Side-chain recognition at the surface of a Cyclobacteriaceae glycosyltransferase

A protein surface that mixes hydrocarbon with charge poses a double problem: a partner must cover the nonpolar groups without stranding the charged ones away from water. Such a site, on a glycosyltransferase from Cyclobacteriaceae, was the target for a 93-residue minibinder. All structures and outcomes came from computation rather than experiment.

Target sequence: MKISIIIPSQNNTEYVGELLIYLKANISEYQLEEIIIVNDFEDKQFKKLAEKAHAKLYIFKDSNHKLKAEAGAFEAKGEILYFIKPGHFPPKYFAERIITAVKLKNELGSLYHPIIARVCKFCNWVWMDRLVLILSPMSNFFIVKKIFLLSGGLRYDGQTSSFSQFLKKKEFRFTFGLIQ

Starting binder: SPMTDEEKRKKMKEDKVEWVNLMRELVEIFYENNPDPDPDLKEEYKELLRKQMADFAGYLRRIIEGSPGLNGLAEDLIEEASEAVEELVEELN

Predicted structure:
Amino acid sequence: MKISIIIPSQNNTEYVGELLIYLKANISEYQLEEIIIVNDFEDKQFKKLAEKAHAKLYIFKDSNHKLKAEAGAFEAKGEILYFIKPGHFPPKYFAERIITAVKLKNELGSLYHPIIARVCKFCNWVWMDRLVLILSPMSNFFIVKKIFLLSGGLRYDGQTSSFSQFLKKKEFRFTFGLIQ
Amino acid sequence: SPMTDEEKRKKMKEDKVEWVNLMRELVEIFYENNPDPDPDLKEEYKELLRKQMADFAGYLRRIIEGSPGLNGLAEDLIEEASEAVEELVEELN
Repeated sequence: MKISIIIPSQNNTEYVGELLIYLKANISEYQLEEIIIVNDFEDKQFKKLAEKAHAKLYIFKDSNHKLKAEAGAFEAKGEILYFIKPGHFPPKYFAERIITAVKLKNELGSLYHPIIARVCKFCNWVWMDRLVLILSPMSNFFIVKKIFLLSGGLRYDGQTSSFSQFLKKKEFRFTFGLIQ
Repeated sequence: SPMTDEEKRKKMKEDKVEWVNLMRELVEIFYENNPDPDPDLKEEYKELLRKQMADFAGYLRRIIEGSPGLNGLAEDLIEEASEAVEELVEELN
């Protein structure tokens, strides 16, 4: 099973360039289906960057990075979707951790939530999946593609309410706390 | 060895401060990830904060098990934490 990595961008060539170098060093061709970049507009330098990295480039202008990520997710062919948080780099071993989690039948999750680890000191885990679903959907977040398609995504102007309601109606297995 | 009552007093006061700061950070992260949240999403998050408050109250009450002289302090700290959460809930309105 392979991962489609989705990178929303507001024409941030420097960050995306550094991210692509990092990804090449940290995910193998046996783990990666594709890298999908969704940028605000067509830019010659940005197009060359995508071509050099063998990444797919889509144009979708929106100030909401989650709507851009969603546009890329509907183009994705991988069994697993992984959404990059703008300005961030995935933690070490992210691809192996995601694939292992899905093999253990965890259908969605977040790889990096330091605030959640701190909150768990005081609570019983009962609400952690809902907390993560509100705080980080489409932002440092993986999901099995079939489940994402069944959810319908962020149909209400990038709001997570219908996505969260869909997941509450289903007993999806959730993972988080891949703390670096 | 078991914690003394004085050690429990210090822990509860420090943990309340830390917990309130964490709840404020959660509200900041909420808006960072949902810059124009609809009313349904805001209501869901308010309820989540209140459930976290209930868990924290249980956490403090567990610390004072076997220390009945600390019941008053625990309830005072729970009330202070509850007031802080309701202030955060008001900010979400």

The binder laid two helices and their connecting loop across the target's Ile115, Val119, Phe122, Trp127, Leu131, Ile134 and Leu135, among lysine and arginine neighbours. Each mutant carried one substitution in the binder and was compared with the working design, the best found up to that point.

The first mutant, D15E, was probably a worse binder. In the first helix, Asp15 had formed a salt bridge with the target's Lys121 and rested against Phe122. Glutamate kept the charge and added a methylene, but the mutant had no reliable bound arrangement, so the cause remained uncertain.

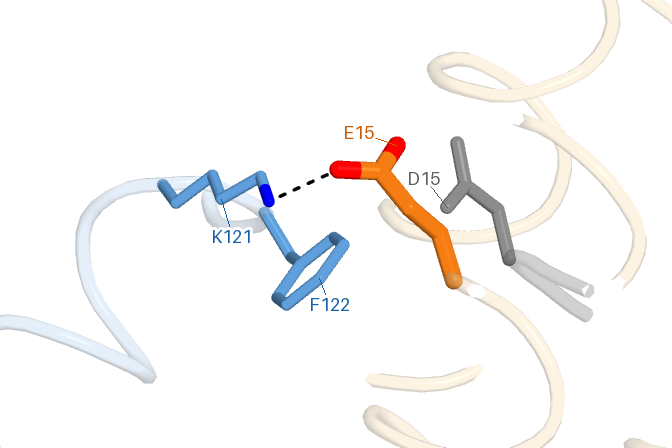
D15E beside the target's Lys121 and Phe122, with the old side chain gray, the new one orange and target residues blue. Each close-up shows one of several predicted models, with close polar atoms joined by dashes; some don't hold up in repeat predictions, and the text doesn't count them.

The model estimated that L22M diminished binding. Leu22, in the first helix, had nestled among the target's Arg118, Val119 and Phe122. The mutant could not be placed with confidence; perhaps flexible methionine filled this space less well than branched leucine.

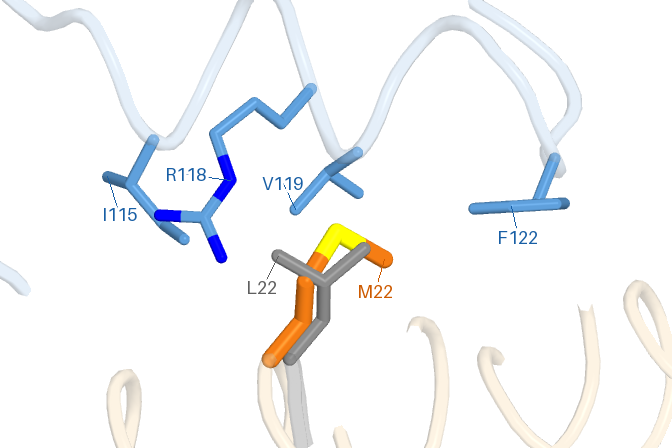
L22M with the target's Ile115, Arg118, Val119 and Phe122.

Carrying L41G, the binder was predicted to be impaired in binding. Leu41, in the second helix, had lain against the target's Ile134 and Ser161. Glycine removes the side chain and tends to loosen helices, and either effect might explain why no convincing complex emerged.

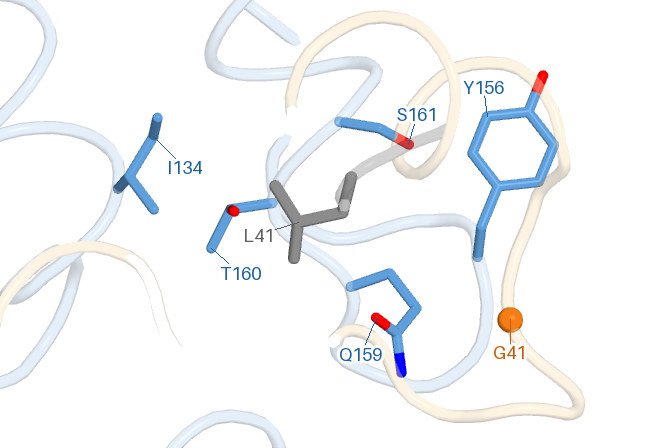
L41G, overlaid on the earlier design's pose, near the target's Ile134, Gln159, Thr160 and Ser161.

For L48M, the prediction was that binding deteriorated. Leu48, further along that helix, had touched the target's Trp127, Leu131 and Ile134. Methionine left the binder's position uncertain, suggesting that nonpolar character alone was insufficient here.

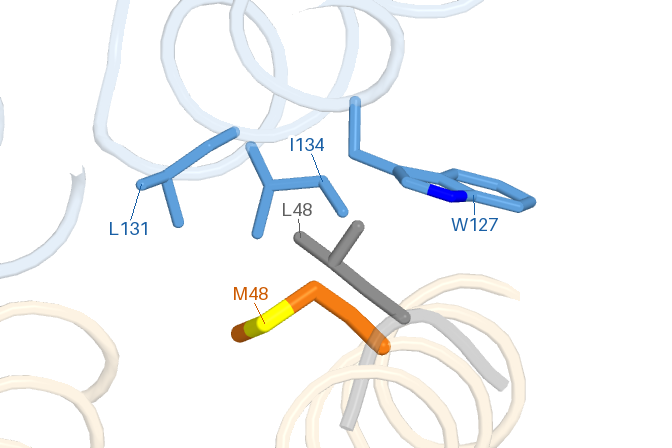
L48M with the target's Trp127, Leu131 and Ile134.

Y45W, compared with the working design, was predicted to reduce affinity. Tyr45, in the second helix, had covered the target's Ile134 and Leu135. The larger indole may have been hard to accommodate, although no trustworthy arrangement was available to show this.

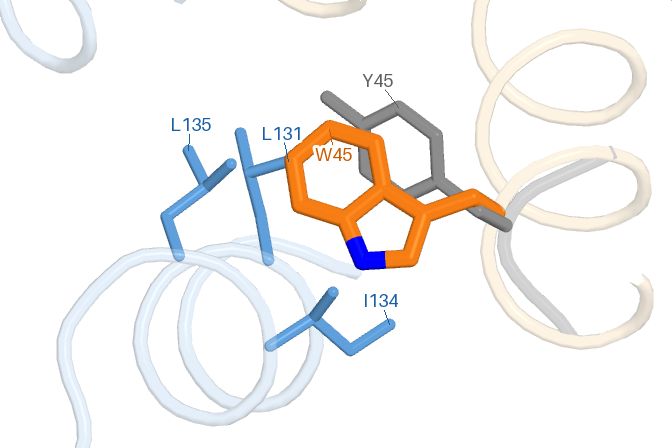
Y45W, overlaid on the earlier design's pose, near the target's Leu131, Ile134 and Leu135.

The N33E mutant was probably a better binder. At the end of the first helix, Asn33 had packed against the target's Leu135 and hydrogen-bonded to its backbone, while its own backbone bonded to Lys66. Glutamate gave up the bond to Leu135 but kept the other contacts. It added salt bridges to Lys66 and Lys85, packing against Lys66, and hydrogen bonds to His65 and Ser139. A carboxylate apparently suited this cluster of cations and donors better than a neutral amide. Elsewhere, the binder's Pro35 met the target's Asn64, and its Leu48 left Leu131. This mutant became the working design.

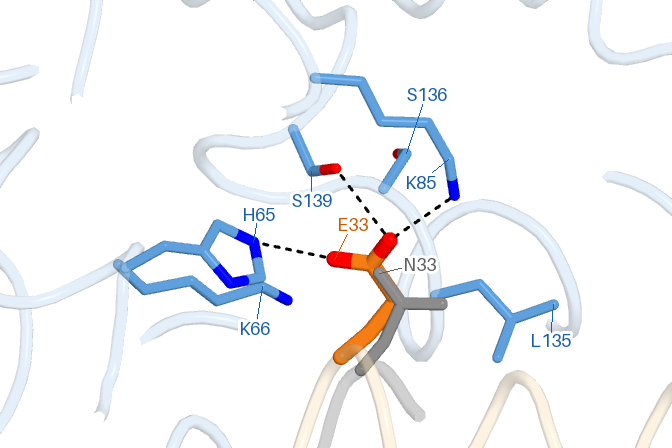
N33E among the target's His65, Lys66, Lys85, Leu135 and Ser139.

The model estimated that D40E left binding about the same. Asp40, in the second helix, had no steady partner, whereas glutamate reached the target's Gln165. That hydrogen bond, perhaps little better than one to water, brought no clear gain alongside small packing shifts elsewhere. The substitution was not kept.

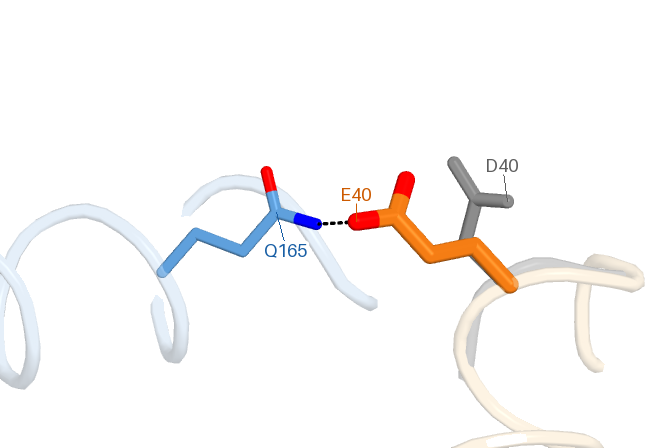
D40E beside the target's Gln165.

With E18L, the binder was expected to bind less well. Glu18, in the first helix, had both paired with the target's Lys121 and leaned on Phe122. Leucine retained only the ring contact, which pointed to the lost salt bridge as the cost.

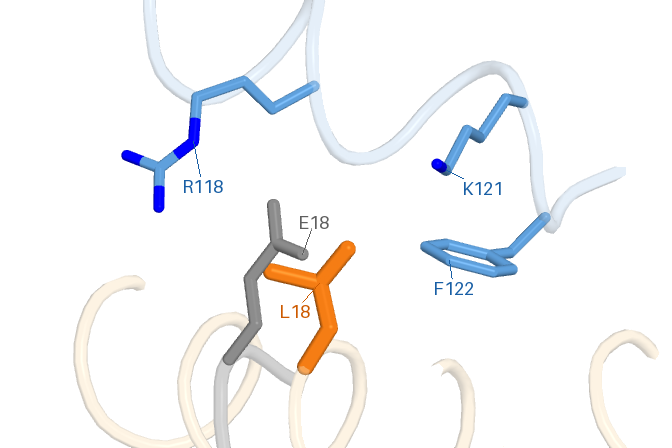
E18L with the target's Arg118, Lys121 and Phe122.

The forecast for E44V was a large deterioration in binding. In the working design, Glu44 of the second helix packed against the target's Ile134 and formed a salt bridge with Lys168. Valine is short, uncharged and poorly suited to helices, and the mutant found no dependable placement.

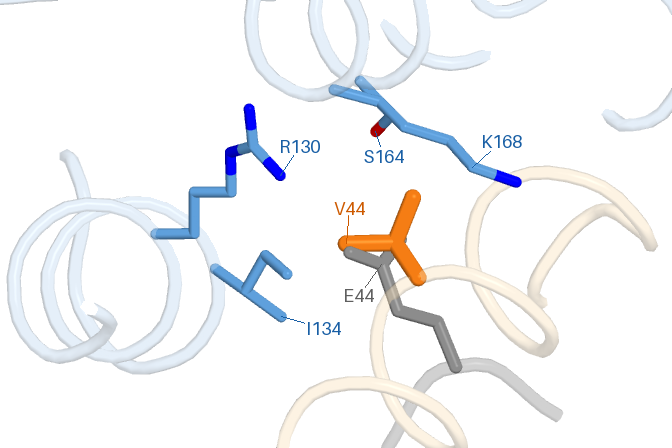
E44V near the target's Arg130, Ile134 and Lys168.

M3L was predicted to preserve roughly the affinity of the working design. Neither methionine nor leucine in the binder's N-terminal loop touched the target steadily, and Met3 was retained.

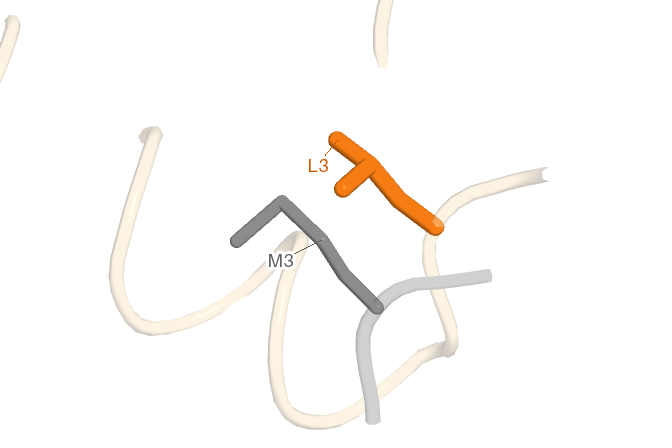
M3L, with no target residue close enough to be drawn.

The E18F mutant was probably a weaker binder. Like leucine before it, phenylalanine contacted the target's Phe122 but could not pair with Lys121. Aliphatic and aromatic replacements thus agreed in suggesting that this position needed its charge.

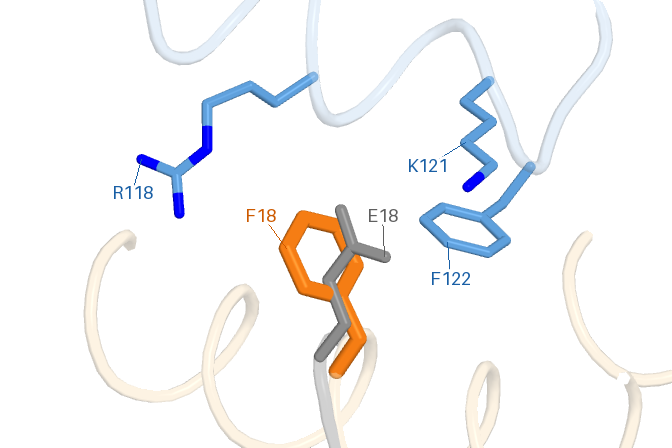
E18F with the target's Arg118, Lys121 and Phe122.

By the model's estimate, E44A greatly diminished binding. No credible complex was obtained. Because alanine favors helices, poor helix formation could hardly explain both this result and that of valine. The likelier common cause was loss of the long acidic side chain that served the target's Ile134 and Lys168 together.

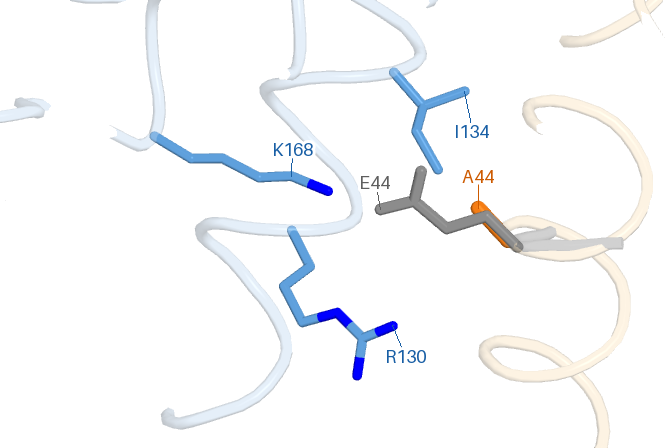
E44A, overlaid on the earlier design's pose, near the target's Arg130, Ile134 and Lys168.

Carrying I29V, the binder was essentially unchanged in predicted binding. Ile29, in the first helix, had touched the target's Ile115 and Leu135, while valine reached only Leu135. The missing contact apparently mattered little, and the working design stood.

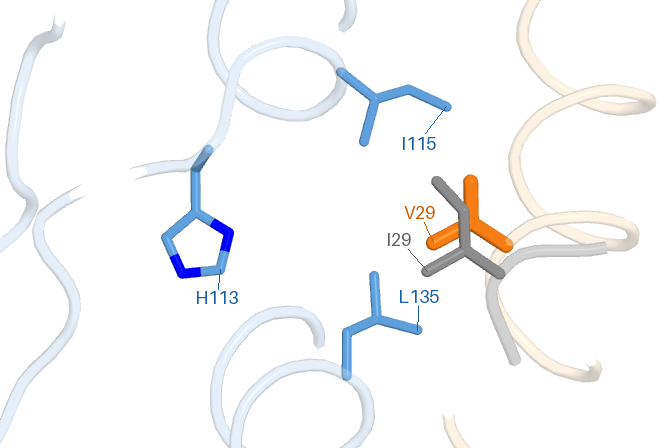
I29V with the target's His113, Ile115 and Leu135.

For P37V, the calculation indicated that binding declined. Neither residue at this position in the connecting loop contacted the target steadily. However, the binder's Glu33 lost its salt bridge and packing with the target's Lys66, and its hydrogen bond to Ser139. Proline's rigidity may have helped to hold that neighbouring segment in place.

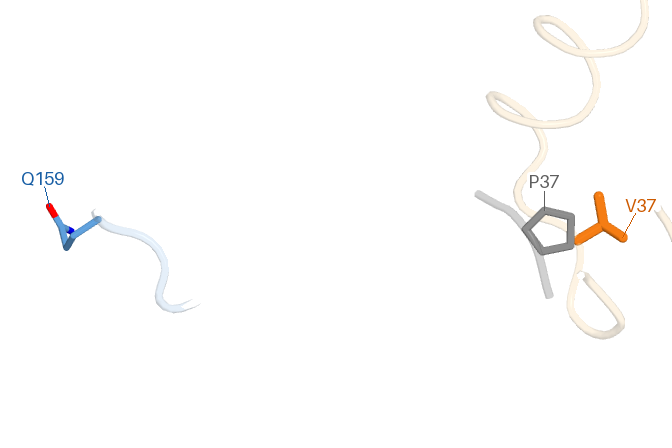
P37V near the target's Gln159.

D15M was predicted to lower affinity relative to the working design. Methionine still lay against the target's Phe122 but forfeited the salt bridge to Lys121. Further away, the binder's Glu33 lost contacts with the target's His65 and Lys66, and its Lys51 approached the like-charged Arg130. Since glutamate had also fared worse at position 15, the short reach of aspartate may have mattered along with its charge.

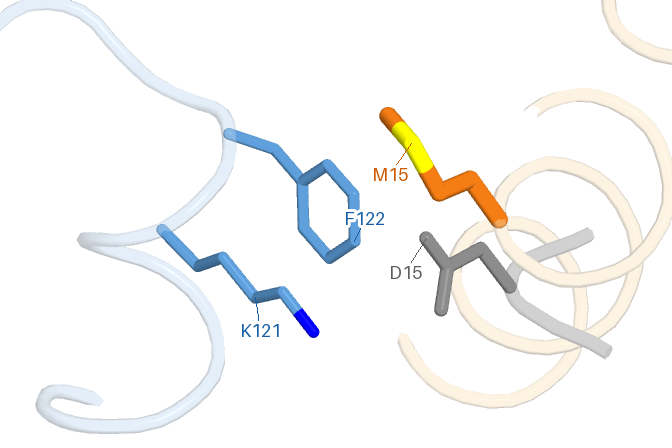
D15M beside the target's Lys121 and Phe122.

The I29E mutant was probably a far better binder. Glutamate preserved the packing of isoleucine against the target's Ile115 and Leu135, extended it to His113, and formed a salt bridge with Lys85. Its methylenes could evidently serve the nonpolar surface while its carboxylate reached a cation, something neither isoleucine nor valine could do. The binder's Met23 and Asp55 also gained contacts with the target's Val119 and Asn124, respectively, although its Lys51 drew near Arg130. This mutant became the working design.

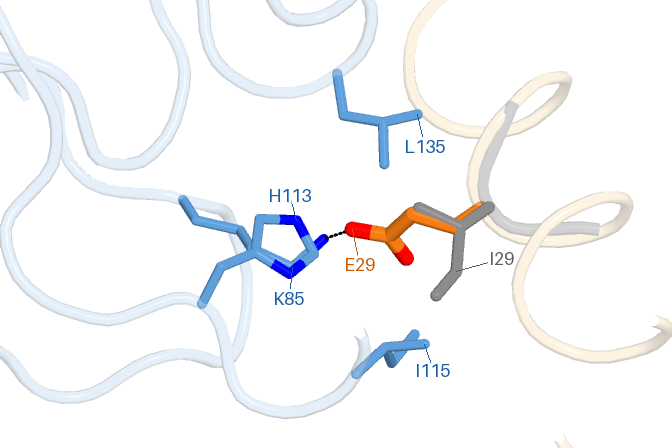
I29E among the target's Lys85, His113, Ile115 and Leu135.

The model estimated that N34Q weakened binding. In the connecting loop, asparagine and glutamine both hydrogen-bonded to the target's Thr160 and to the backbone of Ile134. The contacts therefore did not explain the difference.

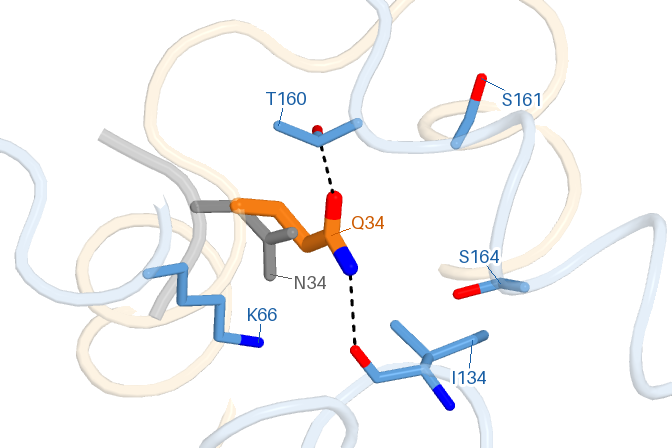
N34Q near the target's Lys66, Ile134, Thr160 and Ser161.

Carrying L26A, the binder was severely impaired in predicted binding. Leu26, in the first helix, had packed against the target's Ile115 and Val119, whereas alanine merely grazed Ile115 and Leu135. The binder's Glu29 also lost touch with the target's His113. The truncation probably left a gap over the nonpolar patch.

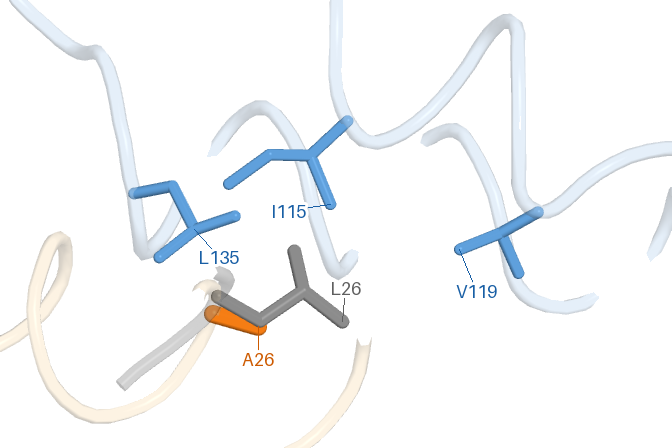
L26A with the target's Ile115, Val119 and Leu135.

The best design overall carried N33E and I29E and was predicted to bind far better than the starting design, with a confidently modelled interface.

Final binder: SPMTDEEKRKKMKEDKVEWVNLMRELVEEFYEENPDPDPDLKEEYKELLRKQMADFAGYLRRIIEGSPGLNGLAEDLIEEASEAVEELVEELN

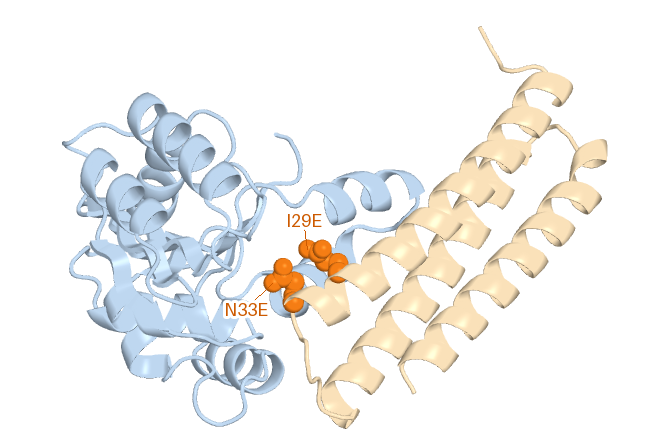
The final complex, with the target pale blue, the binder pale orange and the side chains that differ from the start as orange spheres.

The predictions favored a closely fitted nonpolar centre bordered by acidic side chains. At the centre, the binder's Leu22, Leu26, Leu41, Tyr45 and Leu48 covered the target's surface from Ile115 to Leu135, and each was preferred to the smaller, larger or more flexible replacement tried. At the border, the gains came from glutamates at binder positions 29 and 33, which combined packing with salt bridges to the target's Lys85 and, for Glu33, Lys66. Glu18 was best kept opposite the target's Lys121, and Glu44 beside its Lys168 and Arg130, the latter being the partner in the final complex. Asp15 was also preferred, although it finally retained only its contact with the target's Phe122, and the binder's loop did best with Asn34 and Pro37.

The changes to avoid, by these predictions, were exchanging interfacial acids for nonpolar residues, truncating the packing leucines and replacing the loop proline. Even a single added methylene, at position 15 or 34, was unfavorable.